Q: What are the target and the starting antibody?

A: The target is the cell division protein BolA from Gammaproteobacteria: MTQLNNEIIQQKLREKISDAAEIRVAFDGSKAHIIVVLEAFASMRRIQKQQLIYGALEAEIADGSIHAVTMETLTPEEWDKVKMFR

The starting Fv, heavy and light chains: VH: QVQLQQPGAEVVKPGASVRLSCKASGYTFTLYPMNWVKQRPGQGLEWIGNIFLADGITNHNEKFKSKATLTADTSSSTAYMQLSSLTSDDSAVYYCARGLDIPLNKEYWGQGTTLTVSS VL: DVQMTQSPASLSVSVGETVTITCRASENIKYLLAWYQQKQGKSPQLLVYAADILGAGVPSRFSGSGSGTQYSLKINSLQSEDFGSYYCQHLSDNSSTFGSGTKLEIK

A model of the two together, with the target as the first chain:
Amino acid sequence: MTQLNNEIIQQKLREKISDAAEIRVAFDGSKAHIIVVLEAFASMRRIQKQQLIYGALEAEIADGSIHAVTMETLTPEEWDKVKMFR
Amino acid sequence: QVQLQQPGAEVVKPGASVRLSCKASGYTFTLYPMNWVKQRPGQGLEWIGNIFLADGITNHNEKFKSKATLTADTSSSTAYMQLSSLTSDDSAVYYCARGLDIPLNKEYWGQGTTLTVSS
Amino acid sequence: DVQMTQSPASLSVSVGETVTITCRASENIKYLLAWYQQKQGKSPQLLVYAADILGAGVPSRFSGSGSGTQYSLKINSLQSEDFGSYYCQHLSDNSSTFGSGTKLEIK
């Protein structure tokens, strides 16, 4: 039916992480690169951040429509300081 | 490994146009803007402009707005800069550069293309 | 457009000395400044971004500071591999400006 794209993946992430200040997705049909800006990351360990993002895309990873995920996980303060240097 | 590959040299005649290429590998091409920088022999760095590859938006240093056209081919992960109406002032090294990888605190630059405009 | 005034244009110093290079912006640029090192014949390499954050692999003898319109790069206990040219860069969402550069030479 509707094929996975940036907008669909972004919406799935937004549904799970509704208070994210920023969500960016680059999907090439196989691999997804994801940026999430979320205040709550300040109190999370790396594994917790990963589990939050993987959890939002669990079905797509399990059925193979997403083969690999890479991610950048930042607080809004970290993002504001660095976003112009990207 | 992230790499930005540029041809080493180009020689062109005054009045012509040239298209310089920057082939990216080792990262998701559309997630980072591509920047272009000019350096004349023995001189400093000048920012020409950039292209945001997700939506095709470009920004230019006003000095280069009519000189440089920035494009890309996402299927080949290649950024292009076309320079028009070439003069000897356009003889320089031209770099492409990808901005910061925030988790790694690392930027990536091509090796530069040396453009010589010669009659 | 933001103008960047970099000083000094050149320095002749000895290994072991401490060096400070400055950039002044024509308006408040709020930490949106990077520092680069360039060896002759090579691409620029990032030293500092966001005024005071070191890039990957950059030795701790390098440090950036500043706010508003005035920013500095400091090199403590200068090493032989530190000679070359240095540039500041202001970045915004739609433009960028490099400083004129500082050539750091061995005395």

Residues are numbered sequentially along each chain, not by an antibody scheme. All structures and binding changes here are computed predictions, not measurements.

Q: Which site on BolA is involved?

A: It spans the helical stretch from Trp79 to Phe85, the terminal Arg86, strand residues including Ala26, Lys31, His33 and Glu72, and Asp28 in a loop. The starting antibody has no reliable modelled position on the target. It serves as the template until a mutant outranks it.

Q: What does heavy L100P + light L33I do?

A: These leucines sit in CDR-H3 and CDR-L1, with no dependable contacts to assign. Predicted binding is reduced. The mutant cannot be placed reliably either, so contacts offer no explanation, and the template stays.

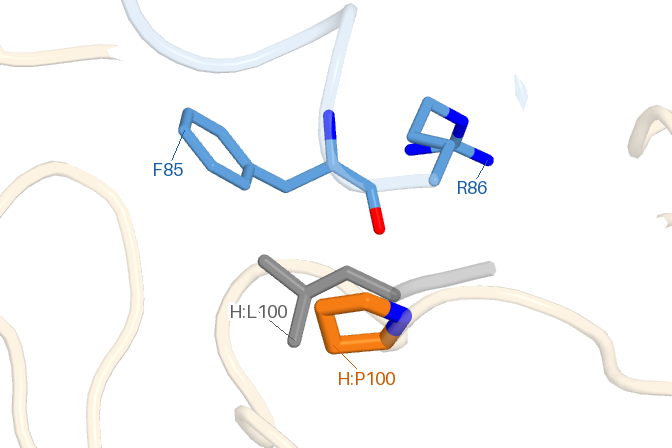
Heavy L100P near target Phe85 and Arg86, with the old binder laid onto the new pose, the old side chain gray, the new one orange and target residues blue. Here and below, any dashes link polar atoms that lie close in one sampled model; some don't hold up in repeat predictions, and the text doesn't count them.

Q: And heavy G99I?

A: Gly99 is in CDR-H3, its partners unknown. The swap is expected to reduce affinity and is dropped. Docking remains uncertain, though a branched side chain might restrict a loop that glycine leaves flexible.

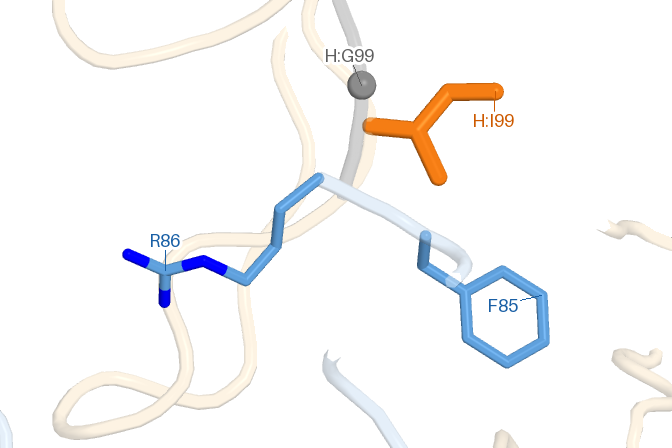
Heavy G99I with target Phe85 and Arg86.

Q: What about light D52E?

A: Asp52 lies in CDR-L2, again without trustworthy contacts. Predicted binding is essentially unchanged. Glutamate keeps the charge and adds a little reach, but the antibody still finds no settled position, and Asp52 stays.

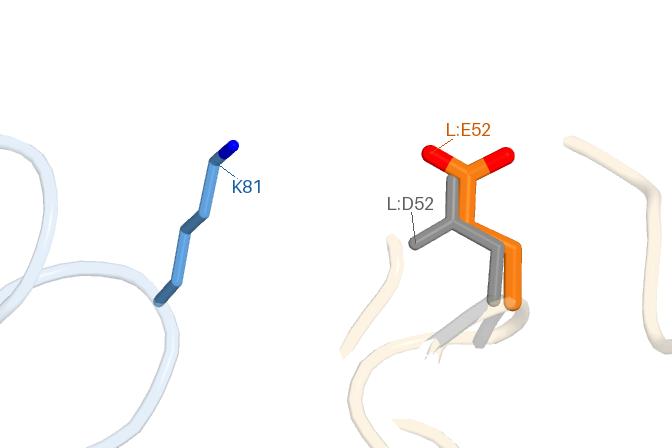
Light D52E with target Lys81.

Q: How does heavy L100W + light L91F fare?

A: Both leucines, in CDR-H3 and CDR-L3, give way to aromatic rings, and neither has known partners in this template. The pair is expected to reduce affinity. With no credible pose, the loss cannot be traced to either ring, and both are discarded.

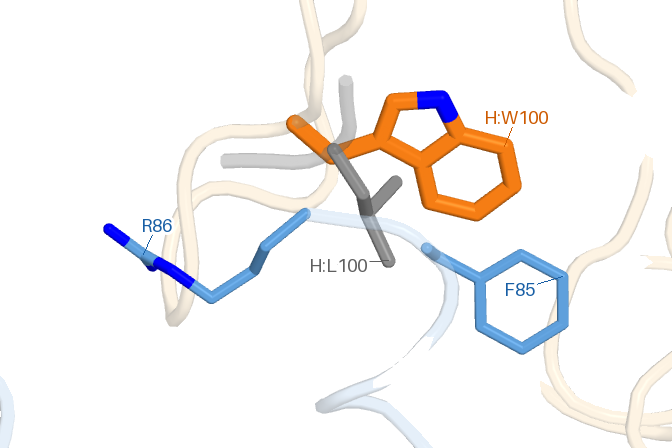
Heavy L100W with target Phe85 and Arg86.

Q: What happens with light L32Y?

A: Leu32 is in CDR-L1, with no contacts that can be trusted. Predicted binding is greatly improved, and the antibody now takes a defined position. Tyr32 hydrogen-bonds to target Asp80, both side chain and backbone, and packs against Asp80, Met84 and Phe85. Tyrosine probably suits this spot because it offers a ring to the hydrophobic residues and a hydroxyl to the acidic one. This mutant becomes the template.

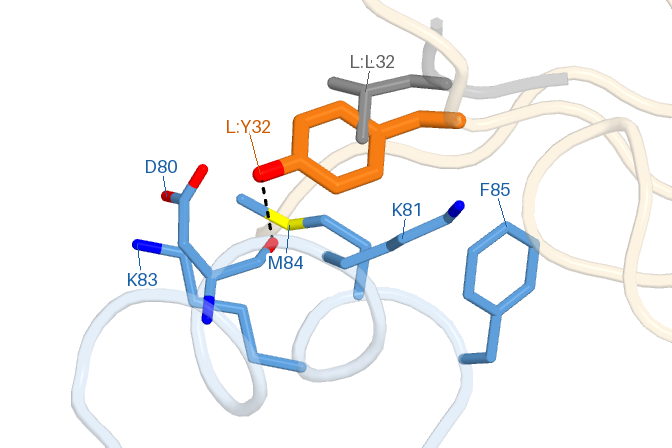
Light L32Y with target Asp80, Lys81, Lys83, Met84 and Phe85.

Q: What does heavy L100S do on that template?

A: Leu100 packs against target Phe85, and their backbones share a hydrogen bond. With serine, predicted binding is reduced. Ser100 only grazes Phe85 and Arg86. Light Tyr32 and Ala34 also lose Phe85, and heavy Leu31 loses target His33. Leucine seems to help seat Phe85 between the chains, so it is retained.

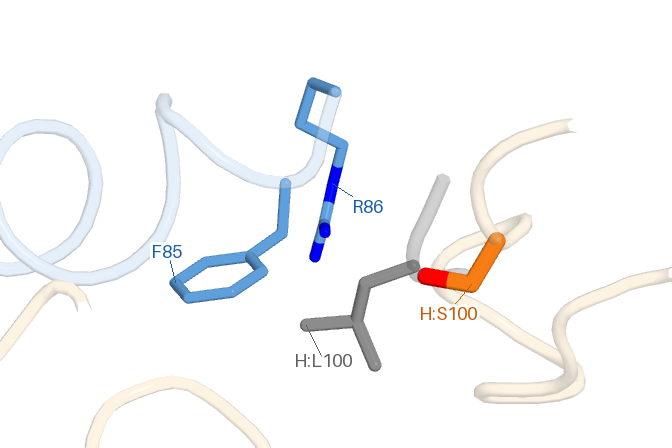
Heavy L100S with target Phe85 and Arg86.

Q: And light Y31R + Y32Q?

A: Tyr31 hydrogen-bonds to target Asp80 and rests on Lys81, while Tyr32 engages Asp80, Met84 and Phe85. Replacing both is expected to reduce affinity. Arg31 merely brushes Phe85, and Gln32 keeps only Met84. Light Lys30 loses its salt bridge to Asp80, Asp52 loses its bridge to Lys81, and Ala50 leaves Lys81. Flexible polar side chains apparently cannot hold this helix as the rings do, though the swaps cannot be judged separately. Both tyrosines stay.

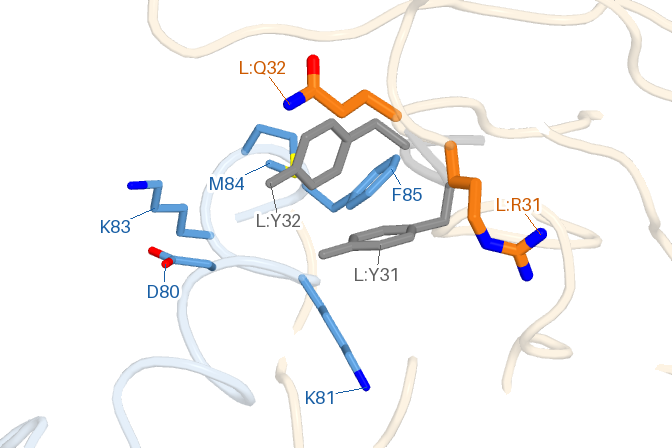
Light Y31R + Y32Q with target Asp80, Lys81, Lys83, Met84 and Phe85.

Q: What about light L33M?

A: Leu33 in CDR-L1 has only glancing contact with target Phe85. Predicted binding is about the same. Methionine is just as peripheral, although light Tyr32 stops packing on Asp80. A similar hydrophobic residue probably matters little this far from the target, and the template keeps leucine.

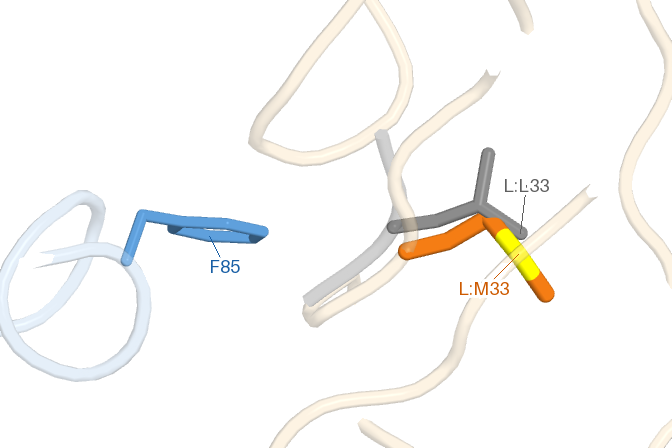
Light L33M with target Phe85.

Q: How does heavy T28K fare?

A: Thr28 in CDR-H1 packs against target Ala26. Lysine is expected to reduce affinity and is not kept. It gives up Ala26 and only skims target Asp28, Lys31 and His33, forming no salt bridge. A long, charged side chain may fit this strand surface less well than a compact one.

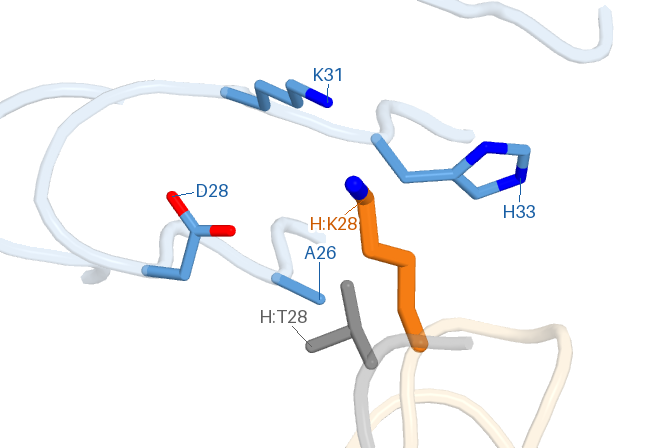
Heavy T28K with target Ala26, Asp28, Lys31 and His33.

Q: And heavy L31F?

A: Leu31, also in CDR-H1, lies against target Ala26 and His33. Predicted binding is improved. Phe31 keeps those partners, reaches Val25 and Ile35, and hydrogen-bonds through its backbone to target Arg86. The gain may come from how the loop now sits against Arg86, and need not reflect the size of the ring. Phe31 enters the template.

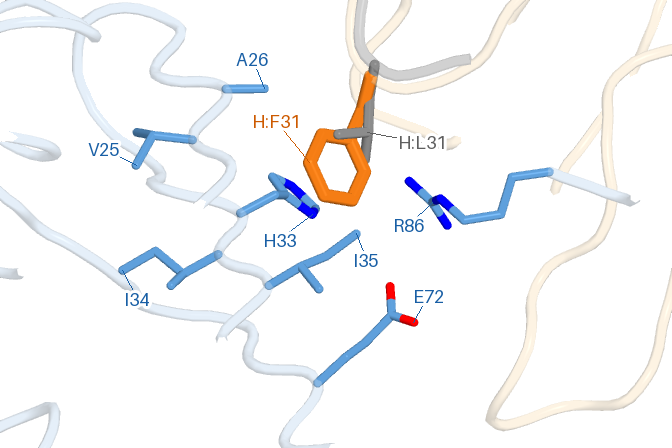
Heavy L31F with target Val25, Ala26, His33, Ile34, Ile35, Glu72 and Arg86.

Q: What does heavy F31E + light Y49K do?

A: Phe31 has the strand contacts and Arg86 bond just described, and Tyr49, a framework residue, packs on target Val82 and Phe85. Predicted binding is sharply reduced, and the antibody can no longer be placed with confidence. Each swap puts a charge against a largely nonpolar patch, so either or both could be responsible. Neither is carried forward.

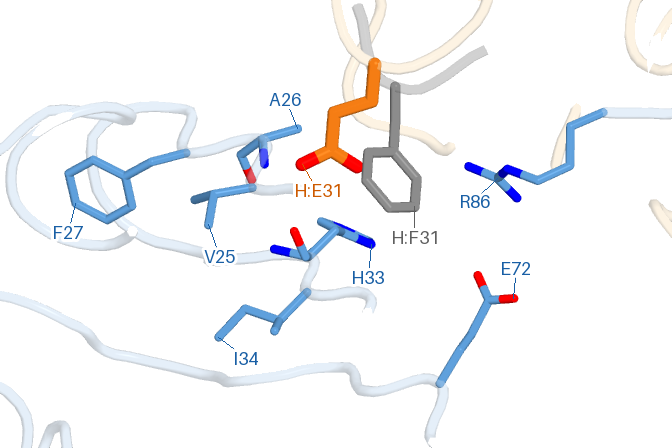
Heavy F31E, laid onto the earlier design's pose, with target Val25, Ala26, Phe27, His33, Ile34, Glu72 and Arg86.

Q: What about heavy L100A + light Y31F?

A: Leu100 packs on target Phe85 and bonds to its backbone, while Tyr31 hydrogen-bonds to Asp80 and touches Lys81. The combination is expected to reduce affinity. Ala100 keeps the backbone bond without the packing, and Phe31 of the light chain keeps Lys81 without the bond to Asp80. Either loss could matter, and the template stands.

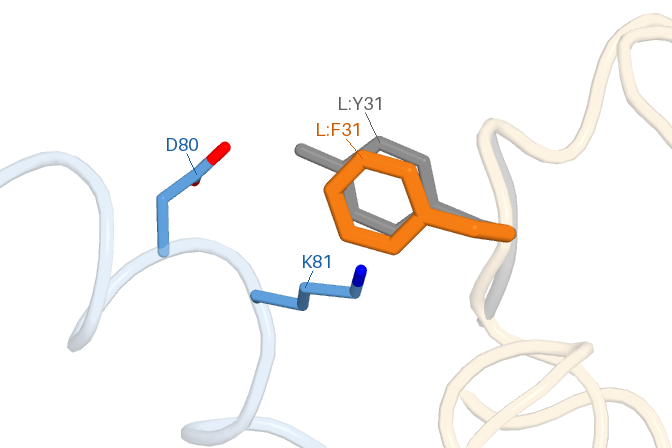
Light Y31F with target Asp80 and Lys81.

Q: How does heavy T28V + light I53L fare?

A: In this template Thr28 packs on target Ala26 and hydrogen-bonds to His33, and Ile53 in CDR-L2 touches Lys81. Together the swaps are expected to enhance affinity. Val28 trades the hydrogen bond for packing across target Ala26, Asp28 and Lys31, while Leu53 stays on Lys81. Elsewhere, light Tyr49 loses Val82, and heavy Asp101 comes near the like-charged target Glu72. Compact nonpolar packing at heavy 28 may help, but neither swap is tested alone. Both join the template.

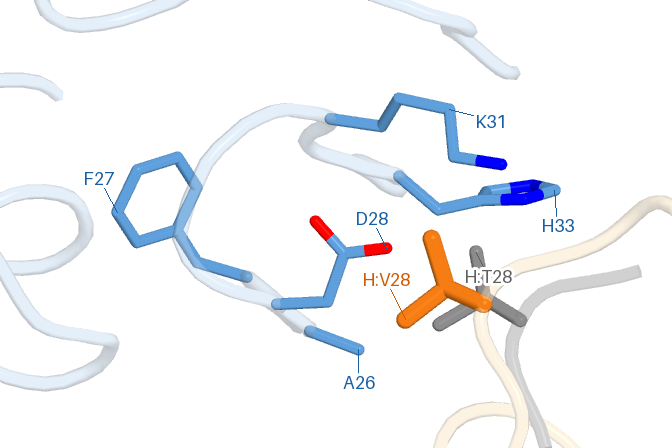
Heavy T28V with target Ala26, Phe27, Asp28, Lys31 and His33.

Q: And light Y49L?

A: Tyr49 now packs only on target Phe85. With leucine, predicted binding is reduced. Leu49 still touches Phe85, so the contacts do not explain the drop, though a broad aromatic ring may enclose it better. Tyrosine remains.

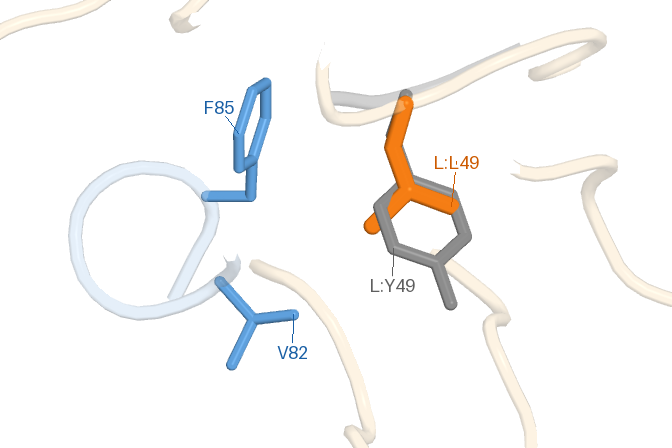
Light Y49L with target Val82 and Phe85.

Q: What happens with light K30P?

A: Lys30 in CDR-L1 forms a salt bridge with target Asp80. Proline is expected to reduce affinity. It makes no lasting contact, and light Tyr32 loses its hydrogen bond to the Asp80 side chain. Removing the charge, and perhaps reshaping the loop, seems to loosen the network around Asp80. Lys30 is kept.

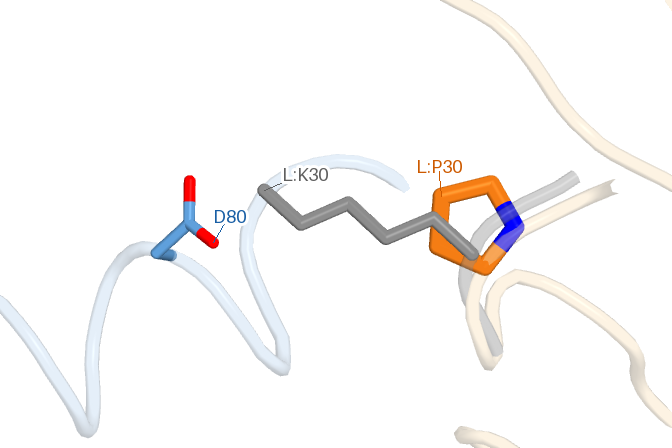
Light K30P with target Asp80.

Q: What does heavy F31A do?

A: Phe31 currently packs against target Ala26, His33, Ile35 and Arg86. Predicted binding is greatly improved. Ala31 packs only on His33, but the backbone hydrogen bond to Arg86, absent from the template, returns. Light Tyr49 regains Val82, and heavy Asp101 is no longer close to target Glu72. A small side chain may let the whole antibody settle more comfortably. Both favorable swaps here come with the Arg86 bond, which suggests that backbone placement matters more than bulk. This mutant is the new template.

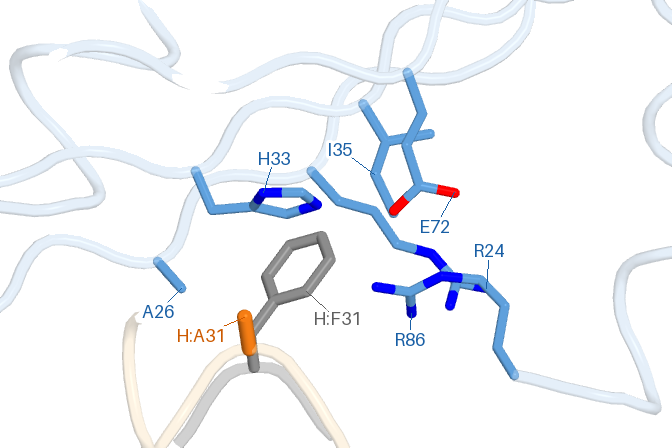
Heavy F31A with target Arg24, Ala26, His33, Ile35, Glu72 and Arg86.

Q: What about heavy P33I + light D52R?

A: Pro33 in CDR-H1 packs on target Arg86, and Asp52 forms a salt bridge with Lys81. The pair is expected to reduce affinity severely. Ile33 scarcely reaches Arg86, Arg52 has no stable partner, and light Ala50 and Leu53 both lose Lys81. Reversing the charge beside a lysine plausibly pushes CDR-L2 away, though losing the proline may also contribute. Both swaps are set aside.

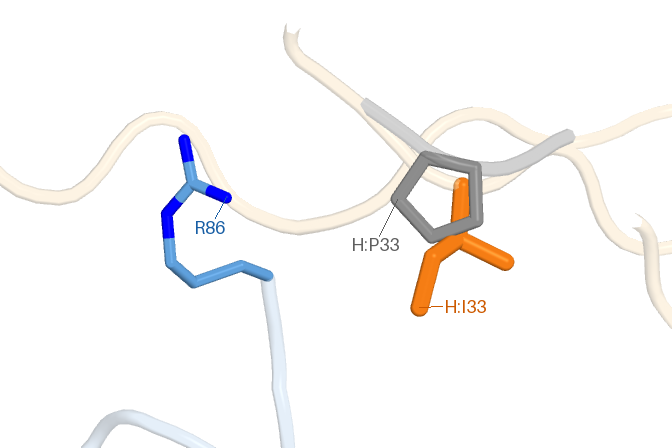
Heavy P33I with target Arg86.

Q: And light L53Y?

A: Leu53 rests against target Lys81. Predicted binding is roughly unchanged. Tyrosine keeps Lys81 and also reaches Val82, but the added contact brings no clear benefit, perhaps because it lies at the rim of the interface. The template keeps Leu53.

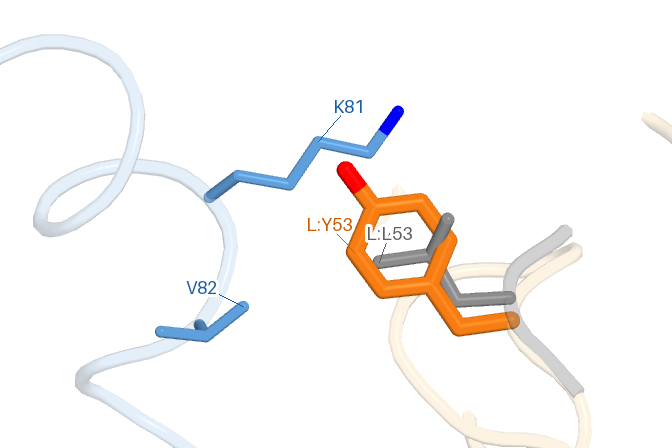
Light L53Y with target Lys81 and Val82.

Q: Which design comes out best overall?

A: The template carrying heavy T28V + L31A and light L32Y + I53L. Its predicted binding is far better than that of the start, and its interface is modelled with confidence.

Its sequence is: VH: QVQLQQPGAEVVKPGASVRLSCKASGYVFTAYPMNWVKQRPGQGLEWIGNIFLADGITNHNEKFKSKATLTADTSSSTAYMQLSSLTSDDSAVYYCARGLDIPLNKEYWGQGTTLTVSS VL: DVQMTQSPASLSVSVGETVTITCRASENIKYYLAWYQQKQGKSPQLLVYAADLLGAGVPSRFSGSGSGTQYSLKINSLQSEDFGSYYCQHLSDNSSTFGSGTKLEIK

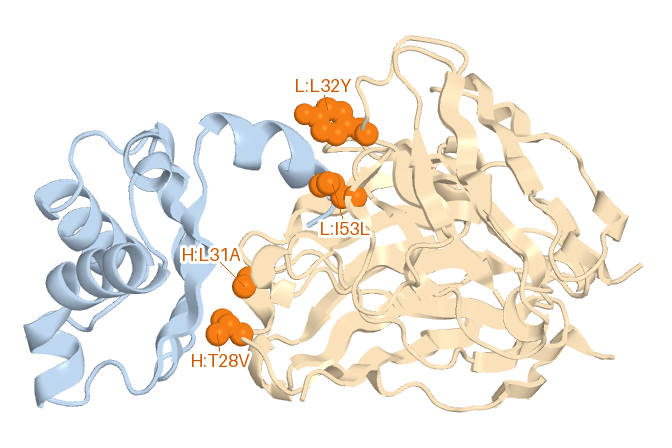
The whole final complex, with the target pale blue, the binder pale orange and side chains that differ from the start as orange spheres.

Q: What does this target want from a binder?

A: The predictions favor a hydrophobic, partly aromatic pocket around target Phe85, built from heavy Leu100 and light Tyr32, Ala34, Tyr49, Ala50 and Leu91. Tyrosine at light 32 stands out, since it also covers Met84 and hydrogen-bonds to Asp80. Beside the pocket they favor complementary charges and hydrogen bonds: light Lys30 and Tyr31 for target Asp80, and light Asp52 for Lys81.

On the heavy side, they favor compact, uncharged residues against the target strands, with Val28 on the surface around Ala26 and Ala31 on His33. Target Arg86 is held by the backbone of heavy Ala31 and by packing from Tyr32, Pro33 and Ile102 of that chain. Light 33 tolerates methionine, and light 53 tolerates tyrosine.

The predictions argue against shrinking heavy Leu100, replacing the light tyrosines at 31, 32 and 49, or removing the charged partners of Asp80 and Lys81. They also disfavor new charges at heavy 28 and 31 or light 49, although several of these warnings rest on paired swaps. More contact is not necessarily better: at heavy 31, the smallest side chain tried gives the best predicted binding.